The starting design is a 74-residue minibinder that lays two helices and the loop after them against a TusA family sulfurtransferase from Acidulodesulfobacterium. All structures and binding effects here are computed, and none has been measured.

Target: MNNVCMGNLAENIEYTESVVVDIRGVSCCMPPVGEFIIEMRQQPKNTVIELLTDKEEDVKEVIEWIKKVHQELLSVIEETGYWRIFAKKVDNM

Starting binder: SDEELDKVLLYIRYVARNSKNRRALRFARILFYMVVAALGLGYEEYKRMKGKSKEERERIVMENYKRLKEIVNQ

Structure prediction before any mutation:
């Protein structure tokens, strides 16, 4: 999934704290929603969480979940063979 | 409590990342859906959790957490 219109948002995000969760190549990984839940419950507000996944179904599931729990989707960047999903914690959960 | 549920979720992540026991991995996936439903963060319509109170969901989670630990420790 490419997002040409989000280049300056993803590239220019200024924040004090970021966390990267890389689940590429993990054969028996927890569903990606779980990774976001863990980080968002541990991190302070305004933390940006970046998930790296090589599965398109993960992208769709995460996007829908972020909306459901009222957090902010910042960008989704499609690379060669994987996706980078950026979400910001904007509310306690 | 939500703190107990968070502990279970962390254990599920540990199992998912470190276990080669296929039975444990399948059970951890099932327990994951139950934990998230108990936290109110998704999957509330999951068959085992549908229509149950938060307290009932937590009890079910904790019972299955014990079972997962048993599976992993054999």
């Amino acid at each position: 999934m490419n997002n040409v219109c989000m280049g300056n948002l993803a590239e220019n995000i200024e924040y004090t704290e970021s966390v990267v969760v890389d689940i590429r190549g993990v054969s028996c990984c927890m569903p990606p929603v779980g990774e976001f839940i863990i980080e968002m419950r541990q991190q302070p507000k305004n933390t940006v969480i970046e998930l790296l996944t090589d599965k398109e179904e993960d992208v769709k599931e995460v996007i829908e979940w972020i909306k459901k729990v009222h957090q902010e989707l910042l960008s989704v960047i499609e690379e060669t063979g994987y996706w980078r999903i950026f979400a910001k914690k904007v509310d306690n959960m | 409590s939500d703190e107990e549920l968070d502990k279970v979720l962390l254990y599920i992540r540990y199992v998912a990342r470190n276990s080669k026991n296929r039975r444990a991995l399948r059970f951890a996936r099932i327990l994951f859906y139950m934990v998230v439903a108990a936290l109110g963060l998704g999957y509330e319509e999951y068959k085992r959790m549908k229509g149950k109170s938060k307290e009932e969901r937590e009890r079910i989670v904790m019972e299955n957490y014990k079972r997962l630990k048993e599976i992993v420790n054999q």

Helix 1 puts L9, L10, I12 and R13 against a hydrophobic patch formed by the target's M30, I37 and I38. Around it, the binder's D2 and D6 form salt bridges with target R41, while its R13 pairs with target E35 and E39, and its R17 with E35. Helix 2 rests R29, F32 and V36 along the target's P31, M30, G34 and I37, and the binder's loop reaches target E61, W65 and K68. Every mutation below is in the binder, and each mutant is compared with the reference, the best design up to that point.

K7E+R26E reverses two charges, one on each helix, at residues with no lasting target contact. This mutant should bind about as well as the reference. The glutamates also stay clear of the target, which probably explains the indifference, and the starting design remains the reference.

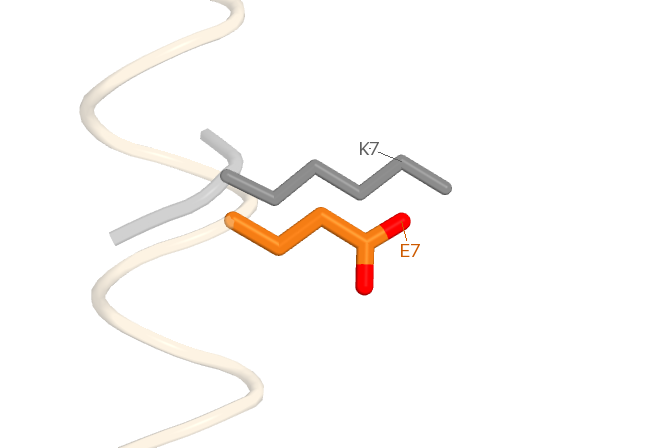
K7E has no target residue near enough to draw; close-ups show old side chains in gray, new ones in orange and target residues in blue. In every panel, a dashed line is a polar contact in that particular model; a bond that most other predictions lack is treated as absent in the text.

L10S+R13M+F32D+L41S replaces residues that cover the target's M30, P31, I37 and I38, including the arginine paired with its E35 and E39. It is predicted to yield a far looser binder, with no reliable docked structure. Serine and aspartate are poor partners for a hydrophobic patch, and methionine cannot form salt bridges, so several losses probably add up.

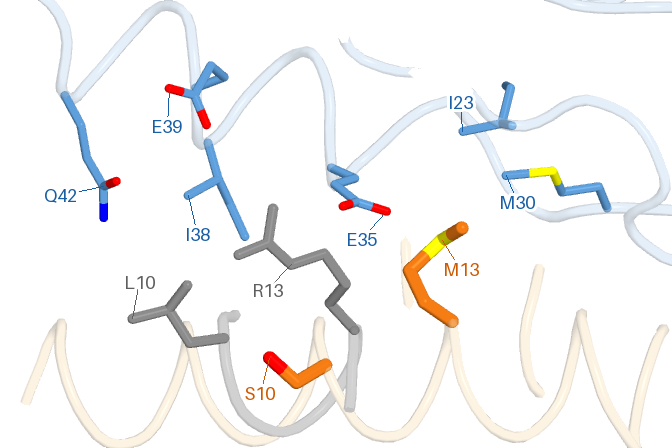
R13M and L10S, with target M30, E35, I38 and E39.

R13K+Y43H changes that same arginine and a loop tyrosine that hydrogen-bonds to target E61. The pair is an expected setback for binding. Lysine still lies against target I38 but loses M30 and both salt bridges, while histidine finds no regular partner. Positive charge alone may not replace arginine's reach and broad guanidinium group, though either mutation could be responsible.

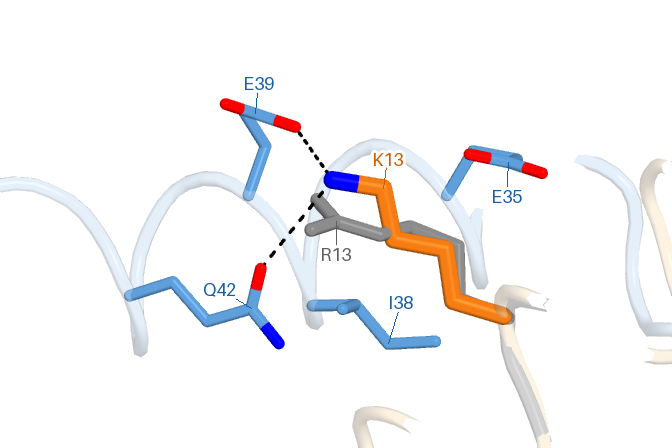
R13K near target E35, I38 and E39, with the old binder overlaid on the new pose.

In I12V+A16S+L41M+Y43F, the old I12 sits on target M30 and A16 grazes C28 through M30. L41 lies on target I37 with a backbone hydrogen bond to W65, and Y43 bonds to E61. This mutant should bind more tightly, and it becomes the reference.

V12 eases off target M30 as S16 settles onto it. The binder's M41 keeps the backbone bond and reaches target R41 and M93, leaving I37 to F43. Its R29 also gains target M30, and its F32 gains I37 and I38, although its E44 loses the salt bridge to K68. Better nonpolar packing seems to outweigh the lost polar contacts, but no single mutation can take the credit.

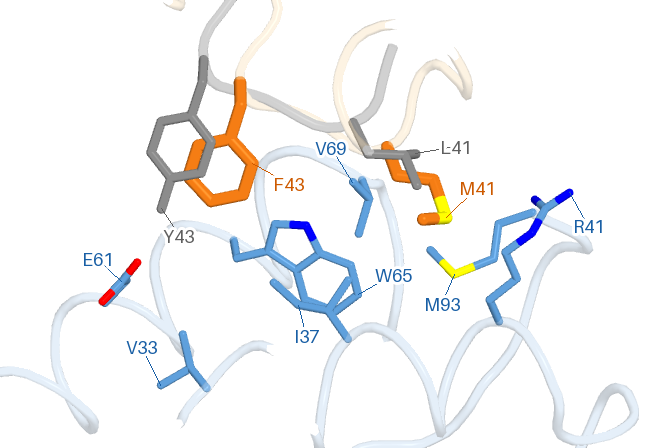
L41M and Y43F, with target I37, R41, E61, W65 and M93.

D6E+R17P+Y33F+L39F alters the salt bridges to target R41 and E35, plus helix 2 residues resting on target P31 and R41. The predicted result is much weaker binding, without a dependable pose. Proline is a natural suspect, since it both removes a charge and disrupts a helix, but its effect is not isolated.

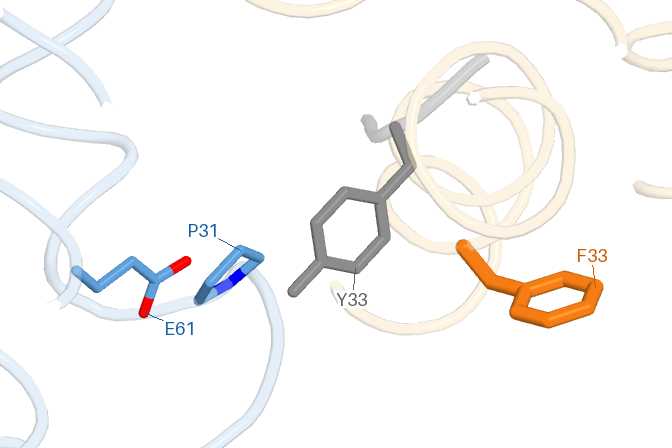
Y33F near target P31 and E61, with the mutant placed on the reference pose.

D2M+F43N replaces an aspartate that now only brushes target R41 and the phenylalanine on target I37. Binding is expected to suffer badly. M2 is equally peripheral, and N43 merely skims target K68. The binder's M41 picks up target I37 and V69, but its R29 loses M30 and its F32 loses I38. A small polar amide is probably a poor substitute for the ring.

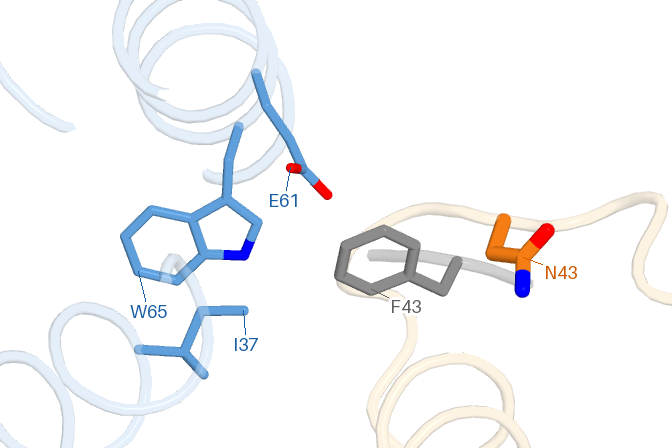
F43N, with target I37, E61 and W65.

R17D+R29V removes two arginines: R17 pairs with target E35, while R29 lies along target C29, M30 and P31 and hydrogen-bonds to the C29 backbone. The mutant should bind far less well, and no convincing complex emerges. Aspartate would face a like charge, and valine has neither the length nor the donor groups to replace R29.

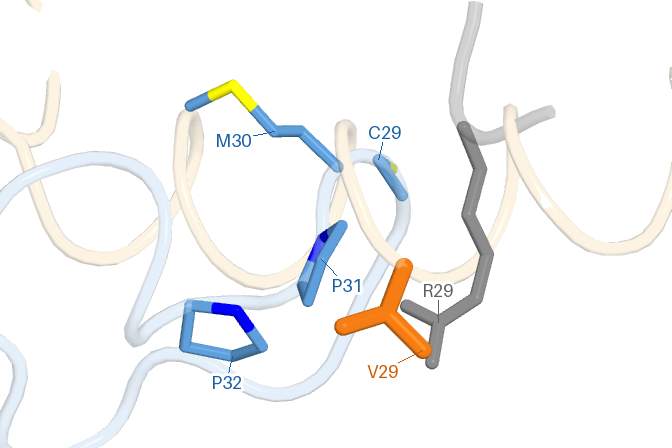
R29V near target C29, M30 and P31, with the mutant placed on the reference pose.

D6F+R13K+L25M+R29E changes the partner of target R41, the arginine lying on target E35 and I38, and two residues on target C29. It is predicted to yield a much looser binder. F6 contacts target I38, R41 and Q42, K13 touches M30, E35 and I38, and M25 stays on C29. However, the salt bridge at position 6 is gone, E29 keeps only C29 without the hydrogen bond, and the binder's F32 slips off I37 and I38. The added packing apparently cannot make up for these losses.

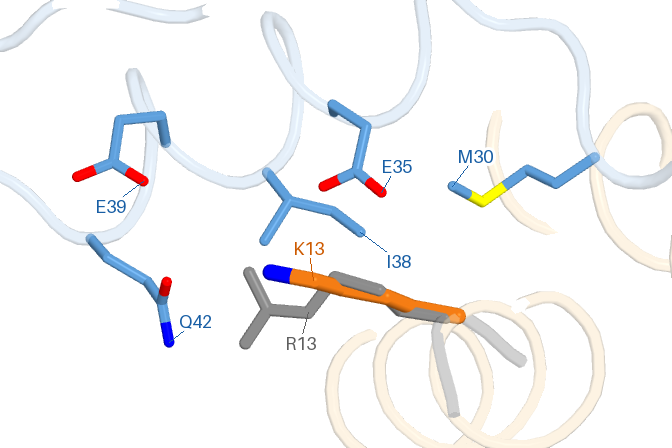
R13K, with target M30, E35, I38 and E39.

D6S+L9E+R13M+R17E rewrites the face of helix 1 that meets target R41, I38 and E35. This is a large predicted setback, leaving no trustworthy pose. The helix loses its salt bridges, and the new glutamates would sit against hydrophobic I38 and acidic E35, both unfavorable places for a negative charge.

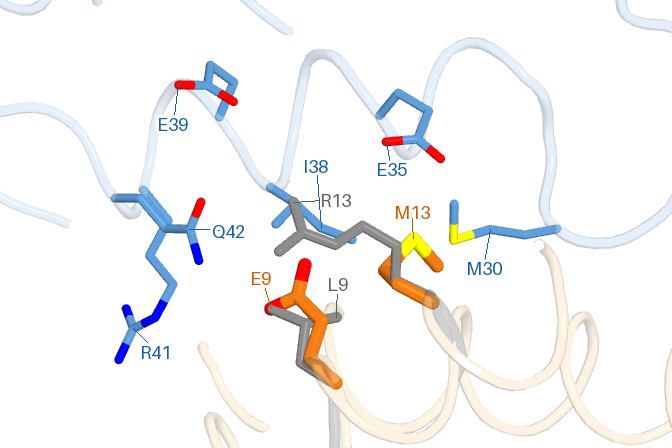
R13M and L9E near target E35, I38, E39 and R41, with the mutant placed on the reference pose.

R17K+M41L makes conservative swaps at the partner of target E35 and at the methionine on target R41 and M93. The mutant should bind less tightly than the reference. Both new residues keep those contacts, yet the binder's R29 loses target M30 and its F32 loses I37 and I38. A subtle shift in how helix 2 sits may be the cause, which the contacts at the mutated sites do not explain.

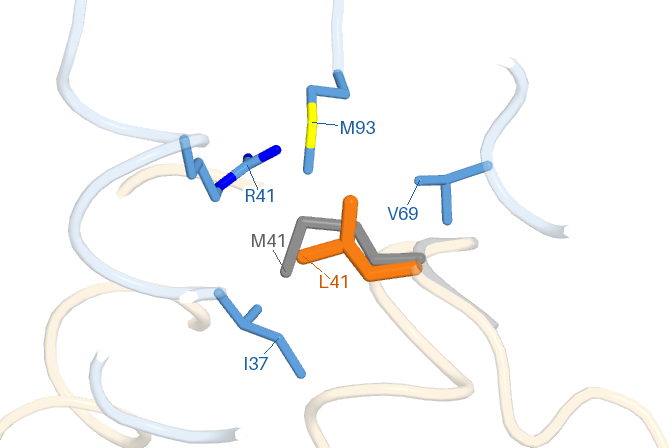
M41L, with target I37, R41, V69 and M93.

V12I+S16A+V36L+M41L restores three starting residues, at positions facing target M30, R41 and M93, and enlarges a valine that grazes target I37. Predicted binding is far weaker. I12 and A16 meet M30 much as their predecessors do, and L36 now presses on I37. L41 touches target V69 and M93 but loses the backbone bond to W65, while the binder's R29 and F32 both lose packing. The larger residue at 36 may prop the surfaces apart.

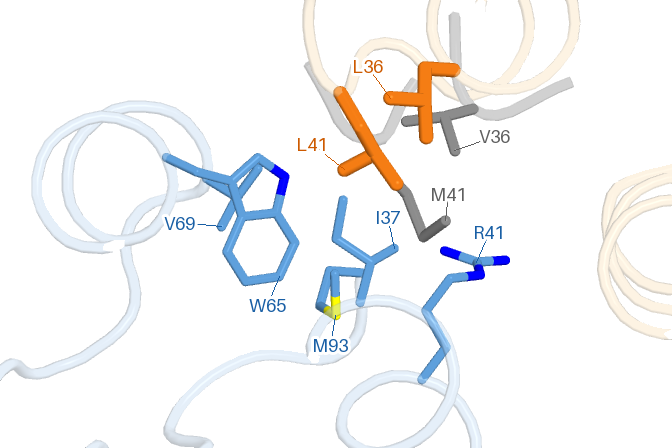
M41L and V36L, with target I37, R41, W65, V69 and M93.

D6E+R13V+L39Q+G42A affects two residues on target R41, the arginine on target E35 and I38, and a loop glycine just touching target K68 and V69. The set is expected to hurt binding severely, and no pose is well supported. Valine is probably too short to span the surface R13 covers, and alanine may strain a turn that suits glycine.

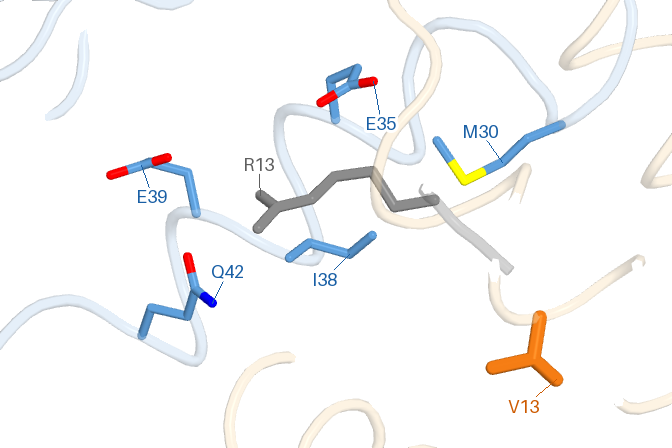
R13V near target M30, E35, I38 and E39, with the mutant placed on the reference pose.

In L10K+R17A+F32M+Y33R, the old L10 brushes target I38 and Q42, and R17 pairs with E35. F32 spans target M30, P31, G34, I37 and I38, with Y33 beside it on P31. This mutant should bind much more weakly, and its placement is uncertain. Besides the lost salt bridge, flexible chains probably cover the patch around target G34 less well than flat rings.

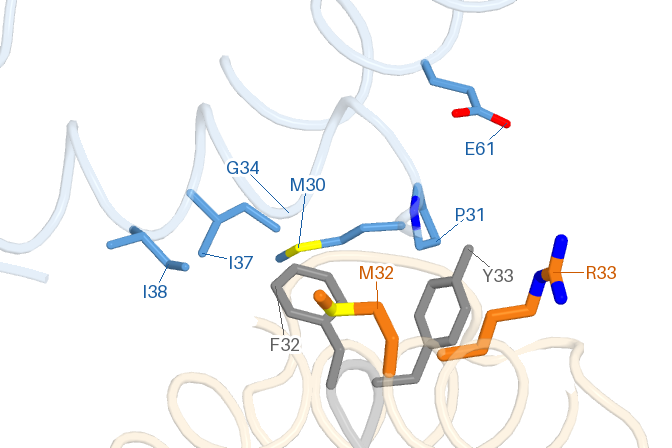
F32M and Y33R, with target M30, P31, G34, I37 and I38.

D6E+L9F+F43L+E44K changes residues facing target R41, I38, I37 and K68, respectively. It is predicted to yield a far looser binder. E6 keeps the salt bridge and F9 spreads over target I37, I38 and R41, but L43 moves to E64, W65 and K68, and K44 has no stable contact. The binder's F32 loses I37 and I38, and its R29 loses M30. The new ring may crowd out F32, while K44 may be repelled by target K68.

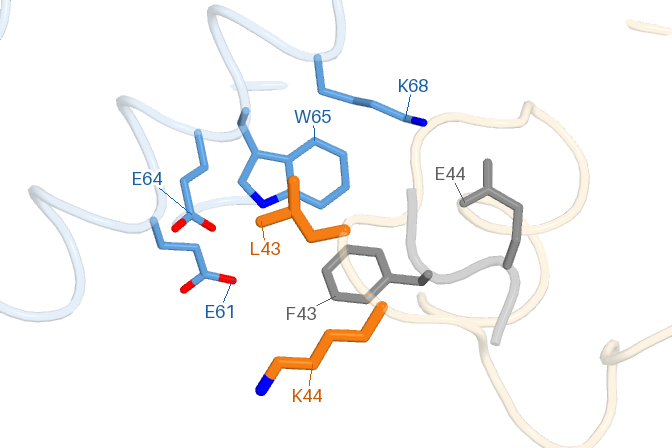
F43L and E44K near target E61, E64, W65 and K68, with the old binder overlaid on the new pose.

M41E+G42V replaces the methionine that meets target R41, W65 and M93, and the glycine near target K68 and V69. This is a major predicted setback, with no credible docked arrangement. Despite the target's nearby arginine, glutamate would enter largely hydrophobic surroundings, and branched valine could distort the loop.

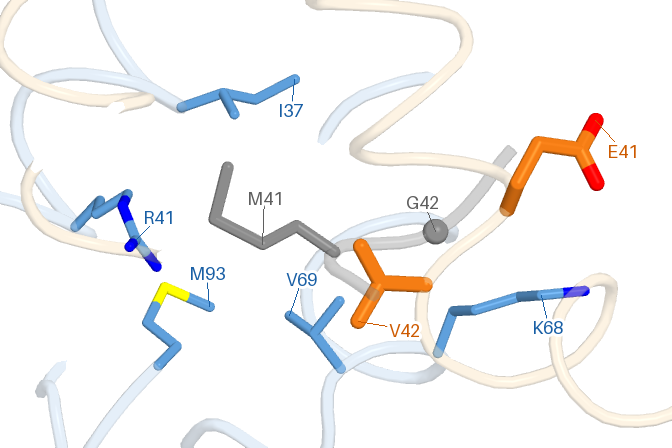
M41E and G42V near target I37, R41, K68, V69 and M93, with the mutant placed on the reference pose.

Y14E+M49V changes a helix 1 residue and a loop residue, neither in regular contact with the target. The mutant should bind more tightly, and it becomes the reference. The new side chains also stay off the target, but the binder's E44 regains its salt bridge with target K68. The effect is presumably indirect, perhaps through loop positioning, and the contacts do not reveal which mutation matters.

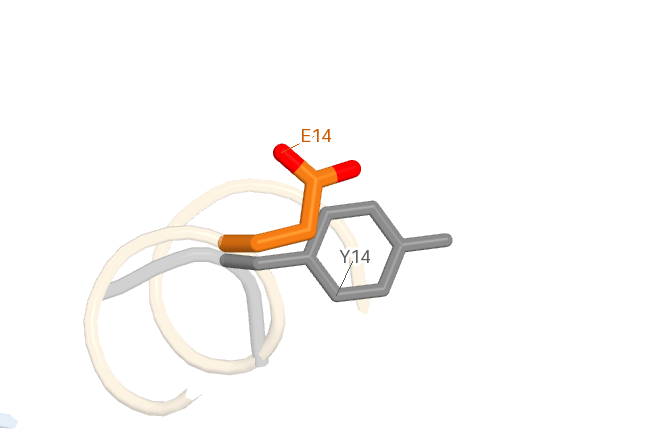
Y14E, with no target residue near enough to draw.

R13A+V36R+L39K+F43H removes an arginine that now lies on target M30, E35 and I38 and hydrogen-bonds to Q42. It also replaces the valine by target I37, the leucine on R41 and the ring on I37 and W65. Predicted binding is much weaker, with no reliable pose. Alanine would leave a gap, and the new positive charges would approach hydrophobic I37 and positively charged R41 on the target.

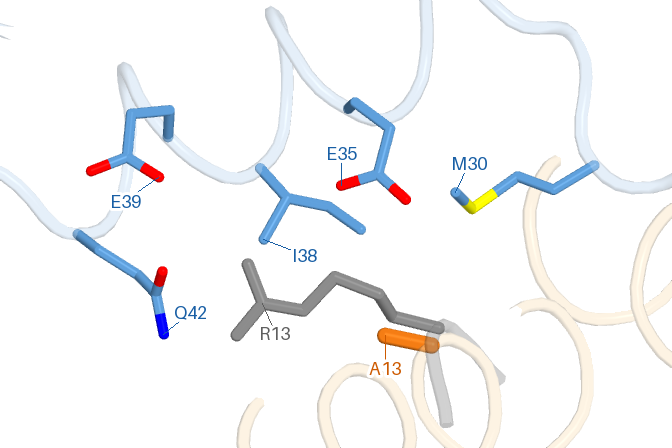
R13A near target M30, E35, I38 and Q42, with the mutant placed on the reference pose.

The best design overall is therefore I12V+Y14E+A16S+L41M+Y43F+M49V. It has a confidently modelled interface and is predicted to bind far better than the start.

Final binder: SDEELDKVLLYVREVSRNSKNRRALRFARILFYMVVAALGMGFEEYKRVKGKSKEERERIVMENYKRLKEIVNQ

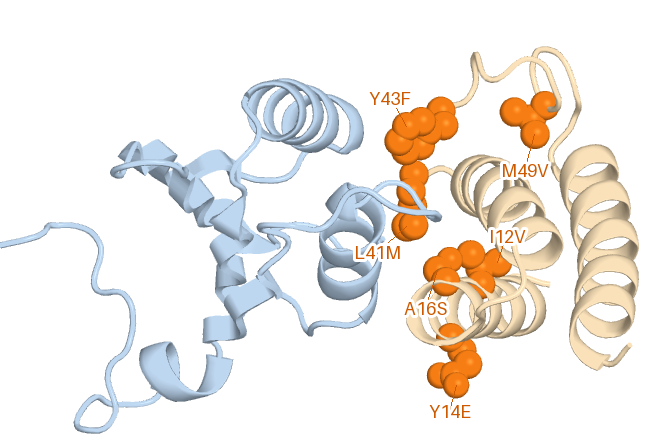
The final complex, with the target in pale blue, the binder in pale orange and side chains that differ from the start as orange spheres.

For this target, the predictions favor close nonpolar packing over M30, P31, G34, I37 and I38. The binder supplies it with an aromatic F32 at the center, flanked by L9, Y33 and a small S16. In the loop, they favor methionine at 41, reaching target R41 and M93 with its backbone bonded to W65, and phenylalanine at 43, on target I37 and W65.

Around that core, the favored binder has acids at 6 and 44 for target R41 and K68, arginines at 13 and 17 near target E35, and arginine at 29 for the target's C29 backbone. Since the mutations all come in groups, these individual preferences are inferences. The predictions argue against charged or small polar replacements for the core hydrophobic residues, like charges facing each other, replacing those arginines even with lysine, and extra bulk at binder positions 9, 36 or 42. Even mutants that add local contacts fare worse when the binder's F32 and R29 lose part of their hold on the target.